Mutations at the interface of a nanobody with a DUF3168 domain-containing protein

The binder, a nanobody, covered a stretch of β-strands and the neighbouring loops on a DUF3168 domain-containing protein. This surface mixed hydrophobic side chains with histidines and arginines. All structures and outcomes below were computed and may differ from real binding.

Target sequence: MNYQAIRAAYEAPIATACAALSPAVPVFFDNLAASTLTSTSEYVLVNISFGLTTETALKTDFDYVRGSIVCRVHTPKGKGSTRNQTIINAITGAFQTLNATPRAAGAGVYARVGQISGPTFDAPVDLPHYIGRFSCGFTATVYP

Starting nanobody: EVQLVESGGGLVQAGGSLRLSCVASGINLDNSFSAWYRQPPGNERDWVATILGDSPEYADSVKGRFTVSRDNAKNTLYLQMNSLEPEDTATYYCWDDESNIWGQGTLVTVSS

A model of the two together, with the target as the first chain:
């Protein structure tokens, strides 16, 4: 199972959509140190998790790999709600495009996402960050 | 299951120091955006500090006295509190952005 290829199929549309914003918005995936980011920065944190149900899909001529994507969009307080939602819309728009024309990122991967949960704006009070959170499940079809 | 467990609270005299710990299980705090909050008796929770990767930020009331850090090998978030004042008396909570959960809290009492 090529989890790097599956991961890339979801990461690339997010990164591309955020890079196309004006100004561009950096995206941080798992295991990335963000040493220069502060409450005055815009950025997106993305976690991709592979679920236990991934293993139950392995008995066909192709595999189903399932998981979840959680996106947390950070913008400065006082600048934030319209810009935060613009960034969210760019990412969810990229997911809509992915679902309409699912393409392999190479290695026989066809990527789709499920329904969007959120966005919610429920960061704890007094945090100097404005955080929009949304998530979705995914199913990837993998051909050998 | 995801859990955050705070510890290290207690009674300390003004001017003293304490180190709080928040041990995570079910998530990896490496690369996470995490925060310390505190709830003084009878008041709302107040933000104390955040850390993203190696980038900490602090509320003005604690700058220069408190230091947030993370030990990735132990999956633990720390709050080093120095030069404690009676106004620092509160229950201290950790929060993690990825899981959007809170710990149960640890009580710090600073006596004058």
């Amino acid at each position: 199972m090529n989890y790097q290829a599956i991961r890339a199929a979801y990461e690339a549309p997010i990164a591309t959509a955020c890079a196309a914003l004006s100004p561009a918005v950096p995206v941080f995936f798992d295991n990335l140190a963000a040493s220069t980011l502060t409450s005055t920065s815009e950025y997106v944190l993305v976690n991709i998790s592979f679920g236990l149900t991934t293993e139950t899909a392995l008995k066909t001529d192709f595999d189903y790999v399932r998981g979840s994507i959680v996106c947390r969009v950070h913008t400065p307080k006082g600048k934030g709600s319209t810009r935060n939602q613009t960034i969210i819309n760019a990412i969810t728009g990229a997911f809509q495009t992915l679902n309409a024309t699912p393409r392999a990122a190479g290695a026989g991967v066809y990527a789709r996402v499920g329904q969007i949960s959120g966005p919610t704006f429920d960061a704890p009070v007094d945090l100097p960050h404005y955080i929009g959170r949304f998530s979705c499940g995914f199913t990837a079809t993998v051909y050998p | 299951e995801v859990q955050l467990v705070e510890s290290g609270g207690g009674l300390v005299q003004a001017g003293g120091s304490l180190r709080l710990s928040c041990v995570a299980s079910g998530i990896n705090l490496d690369n996470s955006f995490s925060a310390w909050y505190r709830q003084p008796p009878g008041n709302e929770r107040d933000w104390v500090a955040t850390i993203l990767g190696d980038s900490p930020e602090y509320a003005d009331s604690v700058k220069g006295r408190f230091t947030v850090s993370r030990d990735n090998a132990k999956n633990t978030l720390y709050l080093q509190m120095n030069s404690l004042e009676p106004e620092d008396t509160a229950t201290y909570y950790c929060w993690d952005d990825e899981s959007n959960i809170w710990g149960q809290g640890t009580l710090v009492t600073v006596s004058s």

Residues are numbered sequentially along each chain, without an antibody numbering scheme. At the start, the nanobody's CDR1 loop met target L32, H74 and I131, CDR2 lay along the target loop around L37, and CDR3 faced target R72 and R133. Its framework rested on the target loop from P124 to P128. Each step mutated the current lead, the best design up to that point, and was compared with it.

Step 1. Next to the starting design, the N31D+D97P variant was predicted to bind far worse. No reliable complex was obtained. In CDR3, D97 had formed salt bridges with target R72 and R133 and a hydrogen bond to target H74, which a proline side chain cannot supply. In CDR1, N31 had hydrogen-bonded to the backbone of target L32, and aspartate lacks its amide donor. Either loss could have been responsible, and both mutations were dropped.

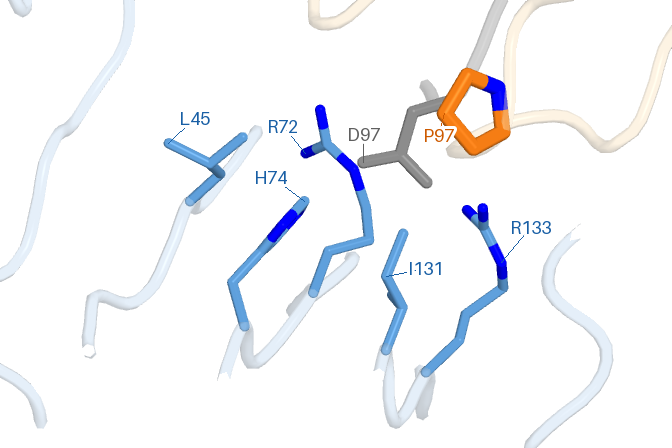
D97P laid onto the earlier pose near target R72, H74 and R133, with the old side chain gray, the new one orange and target residues blue. These views use one predicted model apiece and draw its polar contacts as dashes; the text goes by what most predictions agree on, which may be fewer bonds.

Step 2. S32N+F33Y was predicted to enhance affinity, and the variant became the current lead. Both positions lie in CDR1. Y33 kept the phenylalanine's packing against target H74, L127, H129 and I131 and added hydrogen bonds to the side chain and backbone of H129. Binder position 32 made no stable contact before or after. The new hydroxyl offered a possible explanation, but this step did not separate the mutations.

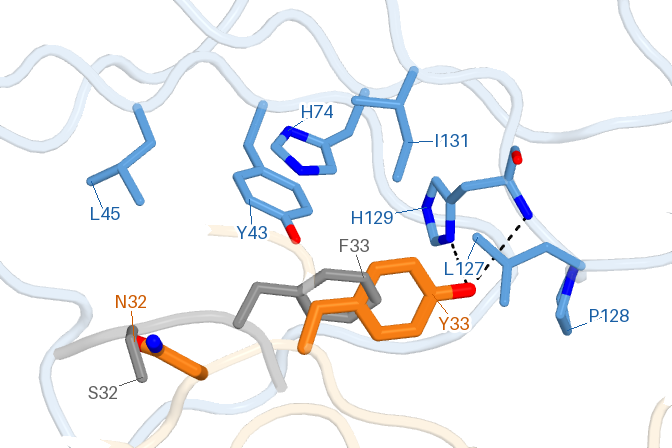
F33Y and S32N, with target H74, L127, H129 and I131.

Step 3. T50M+E57F, both in CDR2, gave a much looser binder in the model. T50 had rested against target L127 and P128, while E57 had only grazed target S39 and P128. The variant could not be placed with confidence and was discarded. Both replacements are bulkier and may have crowded these loops.

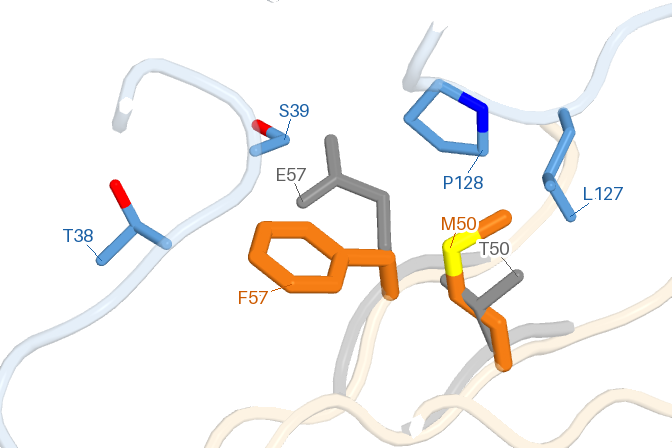
E57F and T50M laid onto the earlier pose, with target T38, S39, L127 and P128.

Step 4. Predicted binding strength for the S99A variant was higher than for the current lead, which it replaced. This CDR3 serine had only brushed target R133, and alanine made no lasting contact. Elsewhere, binder S55 gained packing on target T38 and binder E57 on target P128, while binder Y33 lost its packing on target H74. These scattered shifts did not clearly explain the gain.

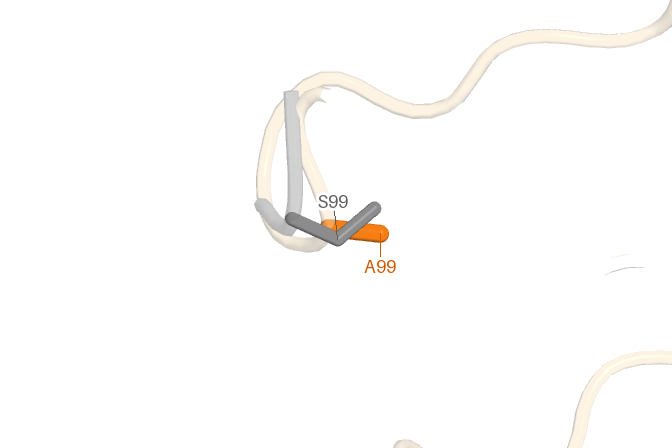
S99A, with no target residue close enough to be drawn.

Step 5. The L52G+D97F variant showed greatly reduced binding in the prediction and was set aside. No dependable pose emerged. Glycine removed the CDR2 side chain that had packed against target L37, T38 and Y43, and phenylalanine removed the negative charge facing target R72 and R133. Either change could account for the result.

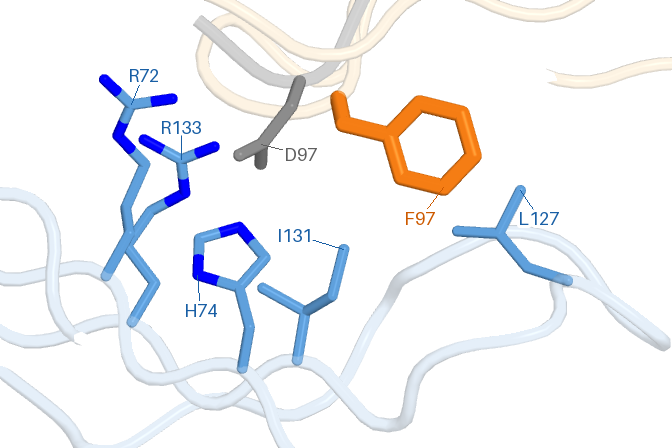
D97F laid onto the earlier pose, with target R72, H74 and R133.

Step 6. For the S34L+L52V variant, computed affinity improved greatly, making it the current lead. V52 still packed on target L37 and Y43 but exchanged target T38 for L32. Position 34, in CDR1, had no stable target contact as serine or leucine. Binder N31 gained hydrogen bonds to target N47 and to the backbone of target F28 and V46. The shorter valine, the new leucine or both may have let CDR1 settle into this polar network.

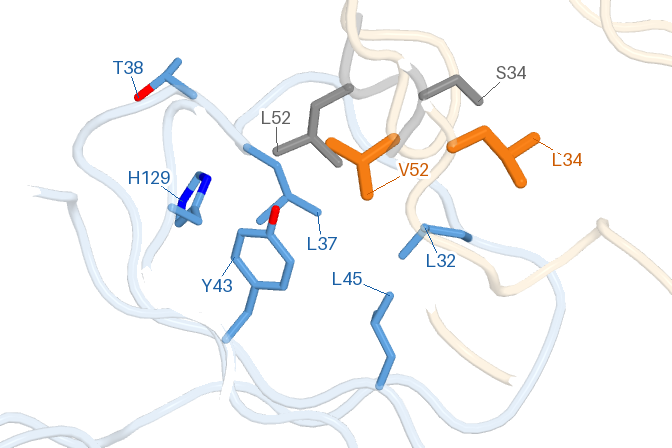
L52V and S34L, with target L32, L37, T38 and Y43.

Step 7. Next to the current lead, the V52L+E98L variant was predicted to bind far worse and was not kept. The restored L52 no longer touched target L32. In CDR3, L98 preserved the glutamate's packing on target N47, V70 and R72, but could not hydrogen-bond to N47. Binder N31 also lost the network gained in step 6. Weaker polar anchoring was a likely cause, although it could not be assigned to either mutation.

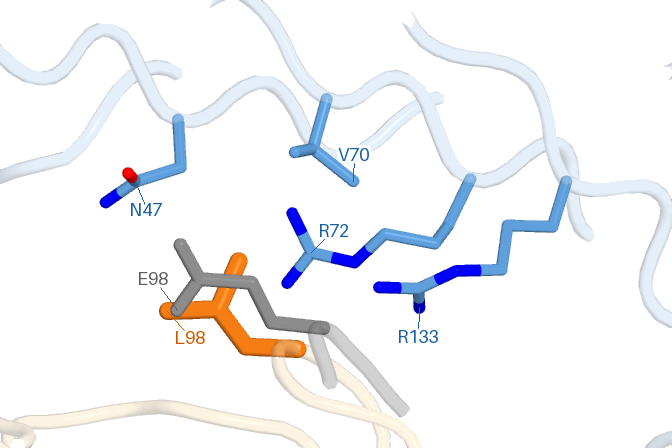
E98L, with target N47, V70, R72 and R133.

Step 8. G53N+D97E was predicted to reduce affinity sharply and was rejected. The model found no convincing pose. G53, in CDR2, had lain just within reach of target L32, and D97 had bridged target R72 and H74. Glutamate keeps the charge but is one carbon longer, so it may have overshot these partners. Alternatively, asparagine may have fitted poorly in place of glycine.

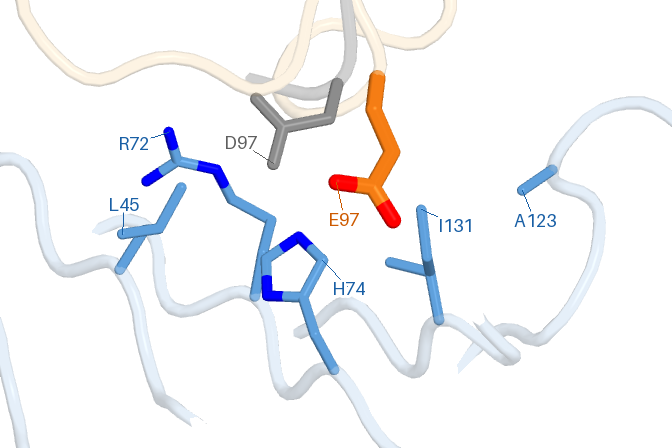
D97E laid onto the earlier pose, with target L45, R72 and H74.

Step 9. Y33N yielded a far looser predicted binder than the current lead and was discarded. Y33 had packed among target Y43, H74, L127, H129 and I131 and hydrogen-bonded to H129. With asparagine, no reliable complex formed in the model. As the only mutation, it suggested that a small polar side chain could not replace the ring in this pocket.

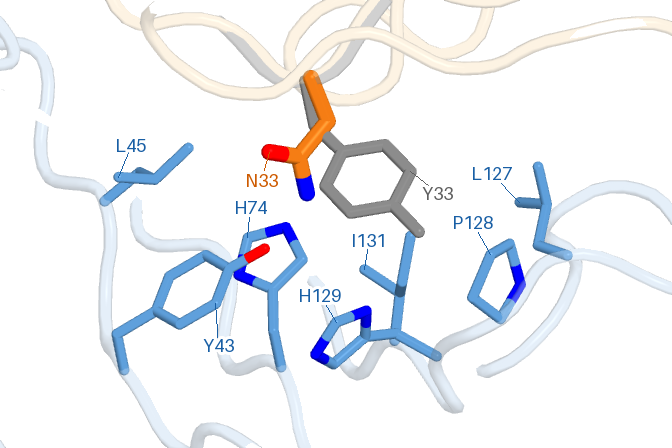
Y33N laid onto the earlier pose, with target Y43, H74, L127, H129 and I131.

Step 10. Modelled binding strength for the N32T+G53T variant was much lower, so the current lead stood. In that lead, binder N32 had come to hydrogen-bond with target N47 and R72, whereas threonine reached only R72. T53 added packing on target L32, but binder N31 lost its bond to target N47. The added packing apparently did not offset the weaker hold on N47.

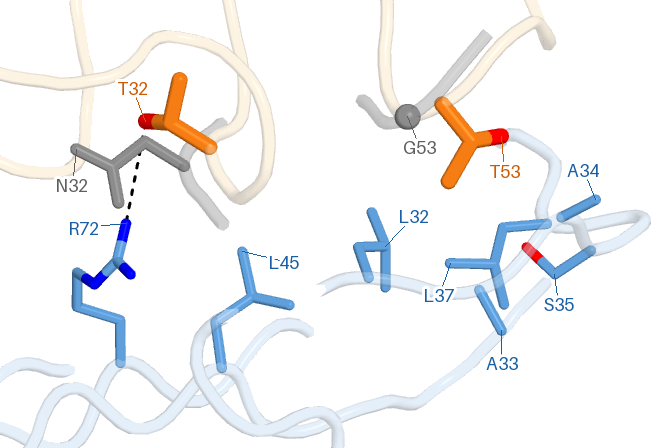
N32T and G53T, with target L32, A34, L45 and R72.

Step 11. The Y33F variant showed essentially unchanged predicted binding, and tyrosine was retained. Phenylalanine still packed on target H74, L127, H129 and I131, giving up the contact with target Y43 and the hydrogen bond to H129. Together with step 9, this indicated that the ring mattered and the hydroxyl was dispensable here. It also cast doubt on the hydroxyl as the source of the gain in step 2.

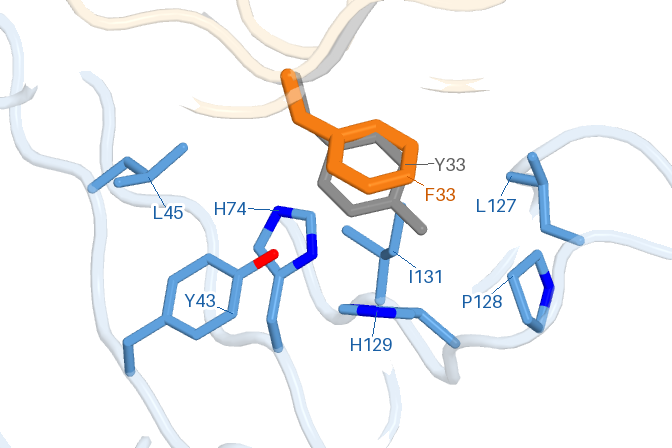
Y33F, with target Y43, H74, L127, H129 and I131.

Step 12. For the Y33F+E98Y variant, predicted affinity declined, and neither mutation was carried forward. F33 packed as in step 11, where it had been neutral, which implicated E98Y. Y98 kept the packing on target N47, V70 and R72 but traded the hydrogen bond to N47 for one to target S49. Binder N31 lost its network, and framework D46 came close to the like-charged target D126. The larger side chain may have shifted the binder.

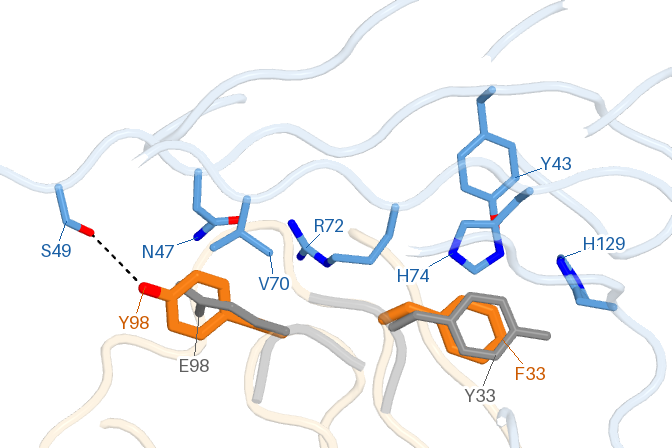
Y33F and E98Y, with target N47, S49, V70, R72, H74 and H129.

Step 13. Compared with the current lead, the N32G+G53N variant bound far worse in the model and was dropped. Glycine at binder position 32 gave up the hydrogen bonds to target N47 and R72, and the adjacent N31 lost its network. N53 gained a bond to the backbone of target A34, apparently too little to compensate. As in step 10, the effects of positions 32 and 53 could not be separated.

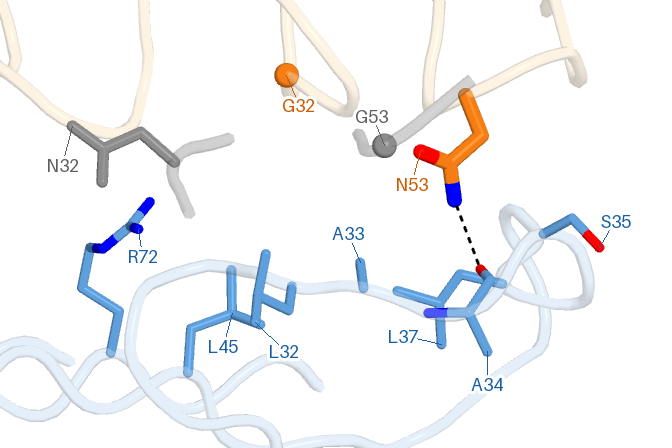
G53N and N32G, with target L32, A34, S35 and R72.

Step 14. S55I was predicted to reduce affinity and was not adopted. This CDR2 serine had hydrogen-bonded to the backbone of target L37, whereas isoleucine only packed against that residue. Binder N31 again lost its bonds to target F28, V46 and N47. The small hydroxyl side chain may therefore have helped position the binder beyond its own loop.

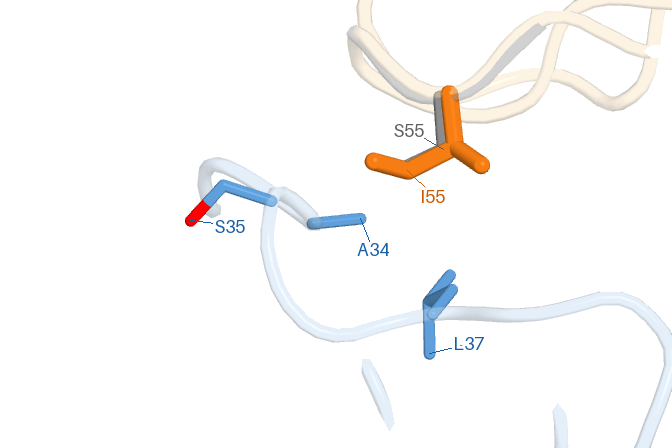
S55I, with target A34, S35 and L37.

Step 15. Y33F+W95F produced a much looser binder in the prediction and was rejected. No trustworthy pose was found. W95, at the base of CDR3, had packed against target A123, P124, L127 and I131. Because Y33F alone had been tolerated, W95F was the likely cause, perhaps because the smaller ring could not span this hydrophobic patch. A combined effect remained possible, since both positions had touched target L127 and I131.

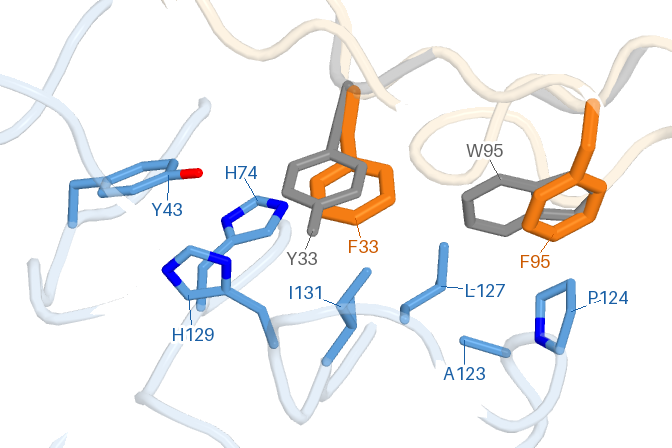
Y33F and W95F laid onto the earlier pose, with target A123, P124, L127, H129 and I131.

Step 16. Computed binding strength for the E57R+N100L variant was far below that of the current lead, which was kept. The complex could not be modelled with confidence. E57 had hydrogen-bonded to the backbone of target S39 and packed on target P128, and N100, in CDR3, had hydrogen-bonded to target D122. Reversing the first residue's charge or removing the second's polar group could each have disrupted the fit.

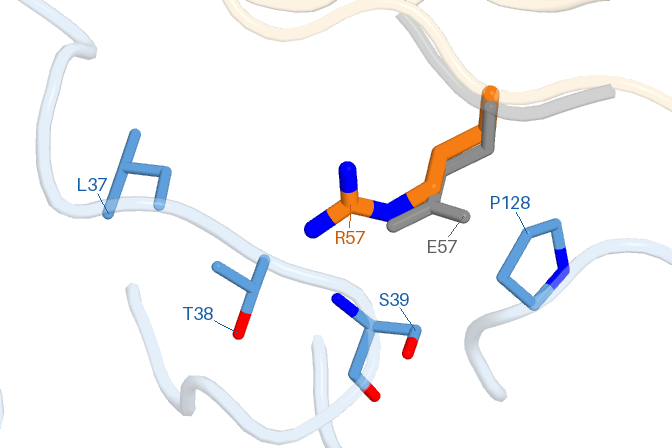
E57R laid onto the earlier pose, with target L37, T38, S39 and P128.

Step 17. The Y33F+A99S variant showed about the same predicted binding as the current lead and did not replace it. F33 again kept most of the ring packing without the hydrogen bond to target H129. S99, like alanine, only skimmed target R133. The advantage of alanine in step 4 was therefore not evident in this background.

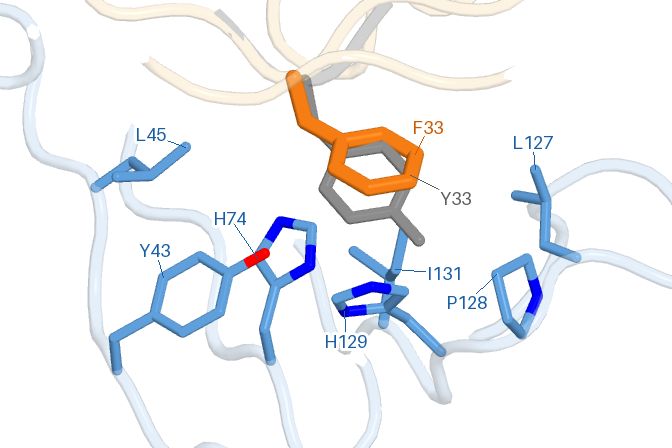
Y33F, with target Y43, H74, L127, H129 and I131.

The best design overall came from step 6 and carried S32N+F33Y+S34L+L52V+S99A. It was predicted to bind far better than the starting nanobody, with a confidently modelled interface.

Final nanobody: EVQLVESGGGLVQAGGSLRLSCVASGINLDNNYLAWYRQPPGNERDWVATIVGDSPEYADSVKGRFTVSRDNAKNTLYLQMNSLEPEDTATYYCWDDEANIWGQGTLVTVSS

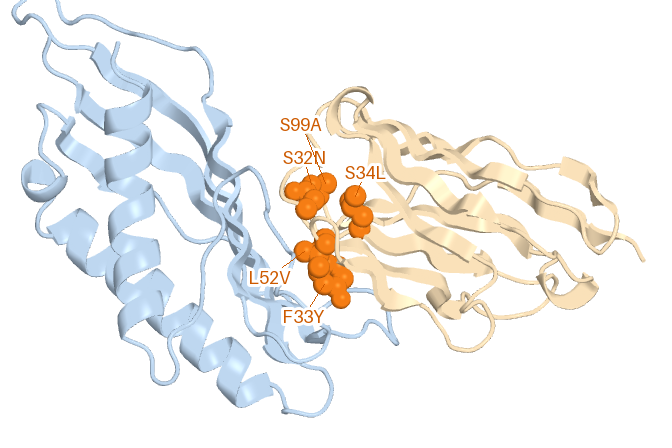
The whole final complex, with the target pale blue, the binder pale orange and side chains that differ from the start as orange spheres.

For this target, the predictions favored an aromatic core flanked by short polar anchors. Binder position 33 needed a ring, tyrosine or phenylalanine, against target H74, L127, H129 and I131, with tryptophan at binder position 95 covering the neighbouring patch. Framework Y37, W47 and W102 completed the cover of the target's P124 to P128 loop. Valine at binder position 52, introduced together with leucine at 34, suited target L32, L37 and Y43.

Among the polar positions, the predictions favored binder N31, N32 and E98 around target N47, binder D97 against target R72 and H74, and binder S55 at the backbone of target L37. The hydrogen bonds of binder N31 were the most consistent marker, appearing with the largest gain and eroding in every later weaker variant that could still be placed.

The changes to avoid were loss of the ring at position 33, a smaller ring at 95, and bulky, less polar replacements at 55 or 98. The predictions also favored keeping binder T50, G53, E57, D97 and N100, although these were only ever mutated in pairs and their individual importance remained uncertain.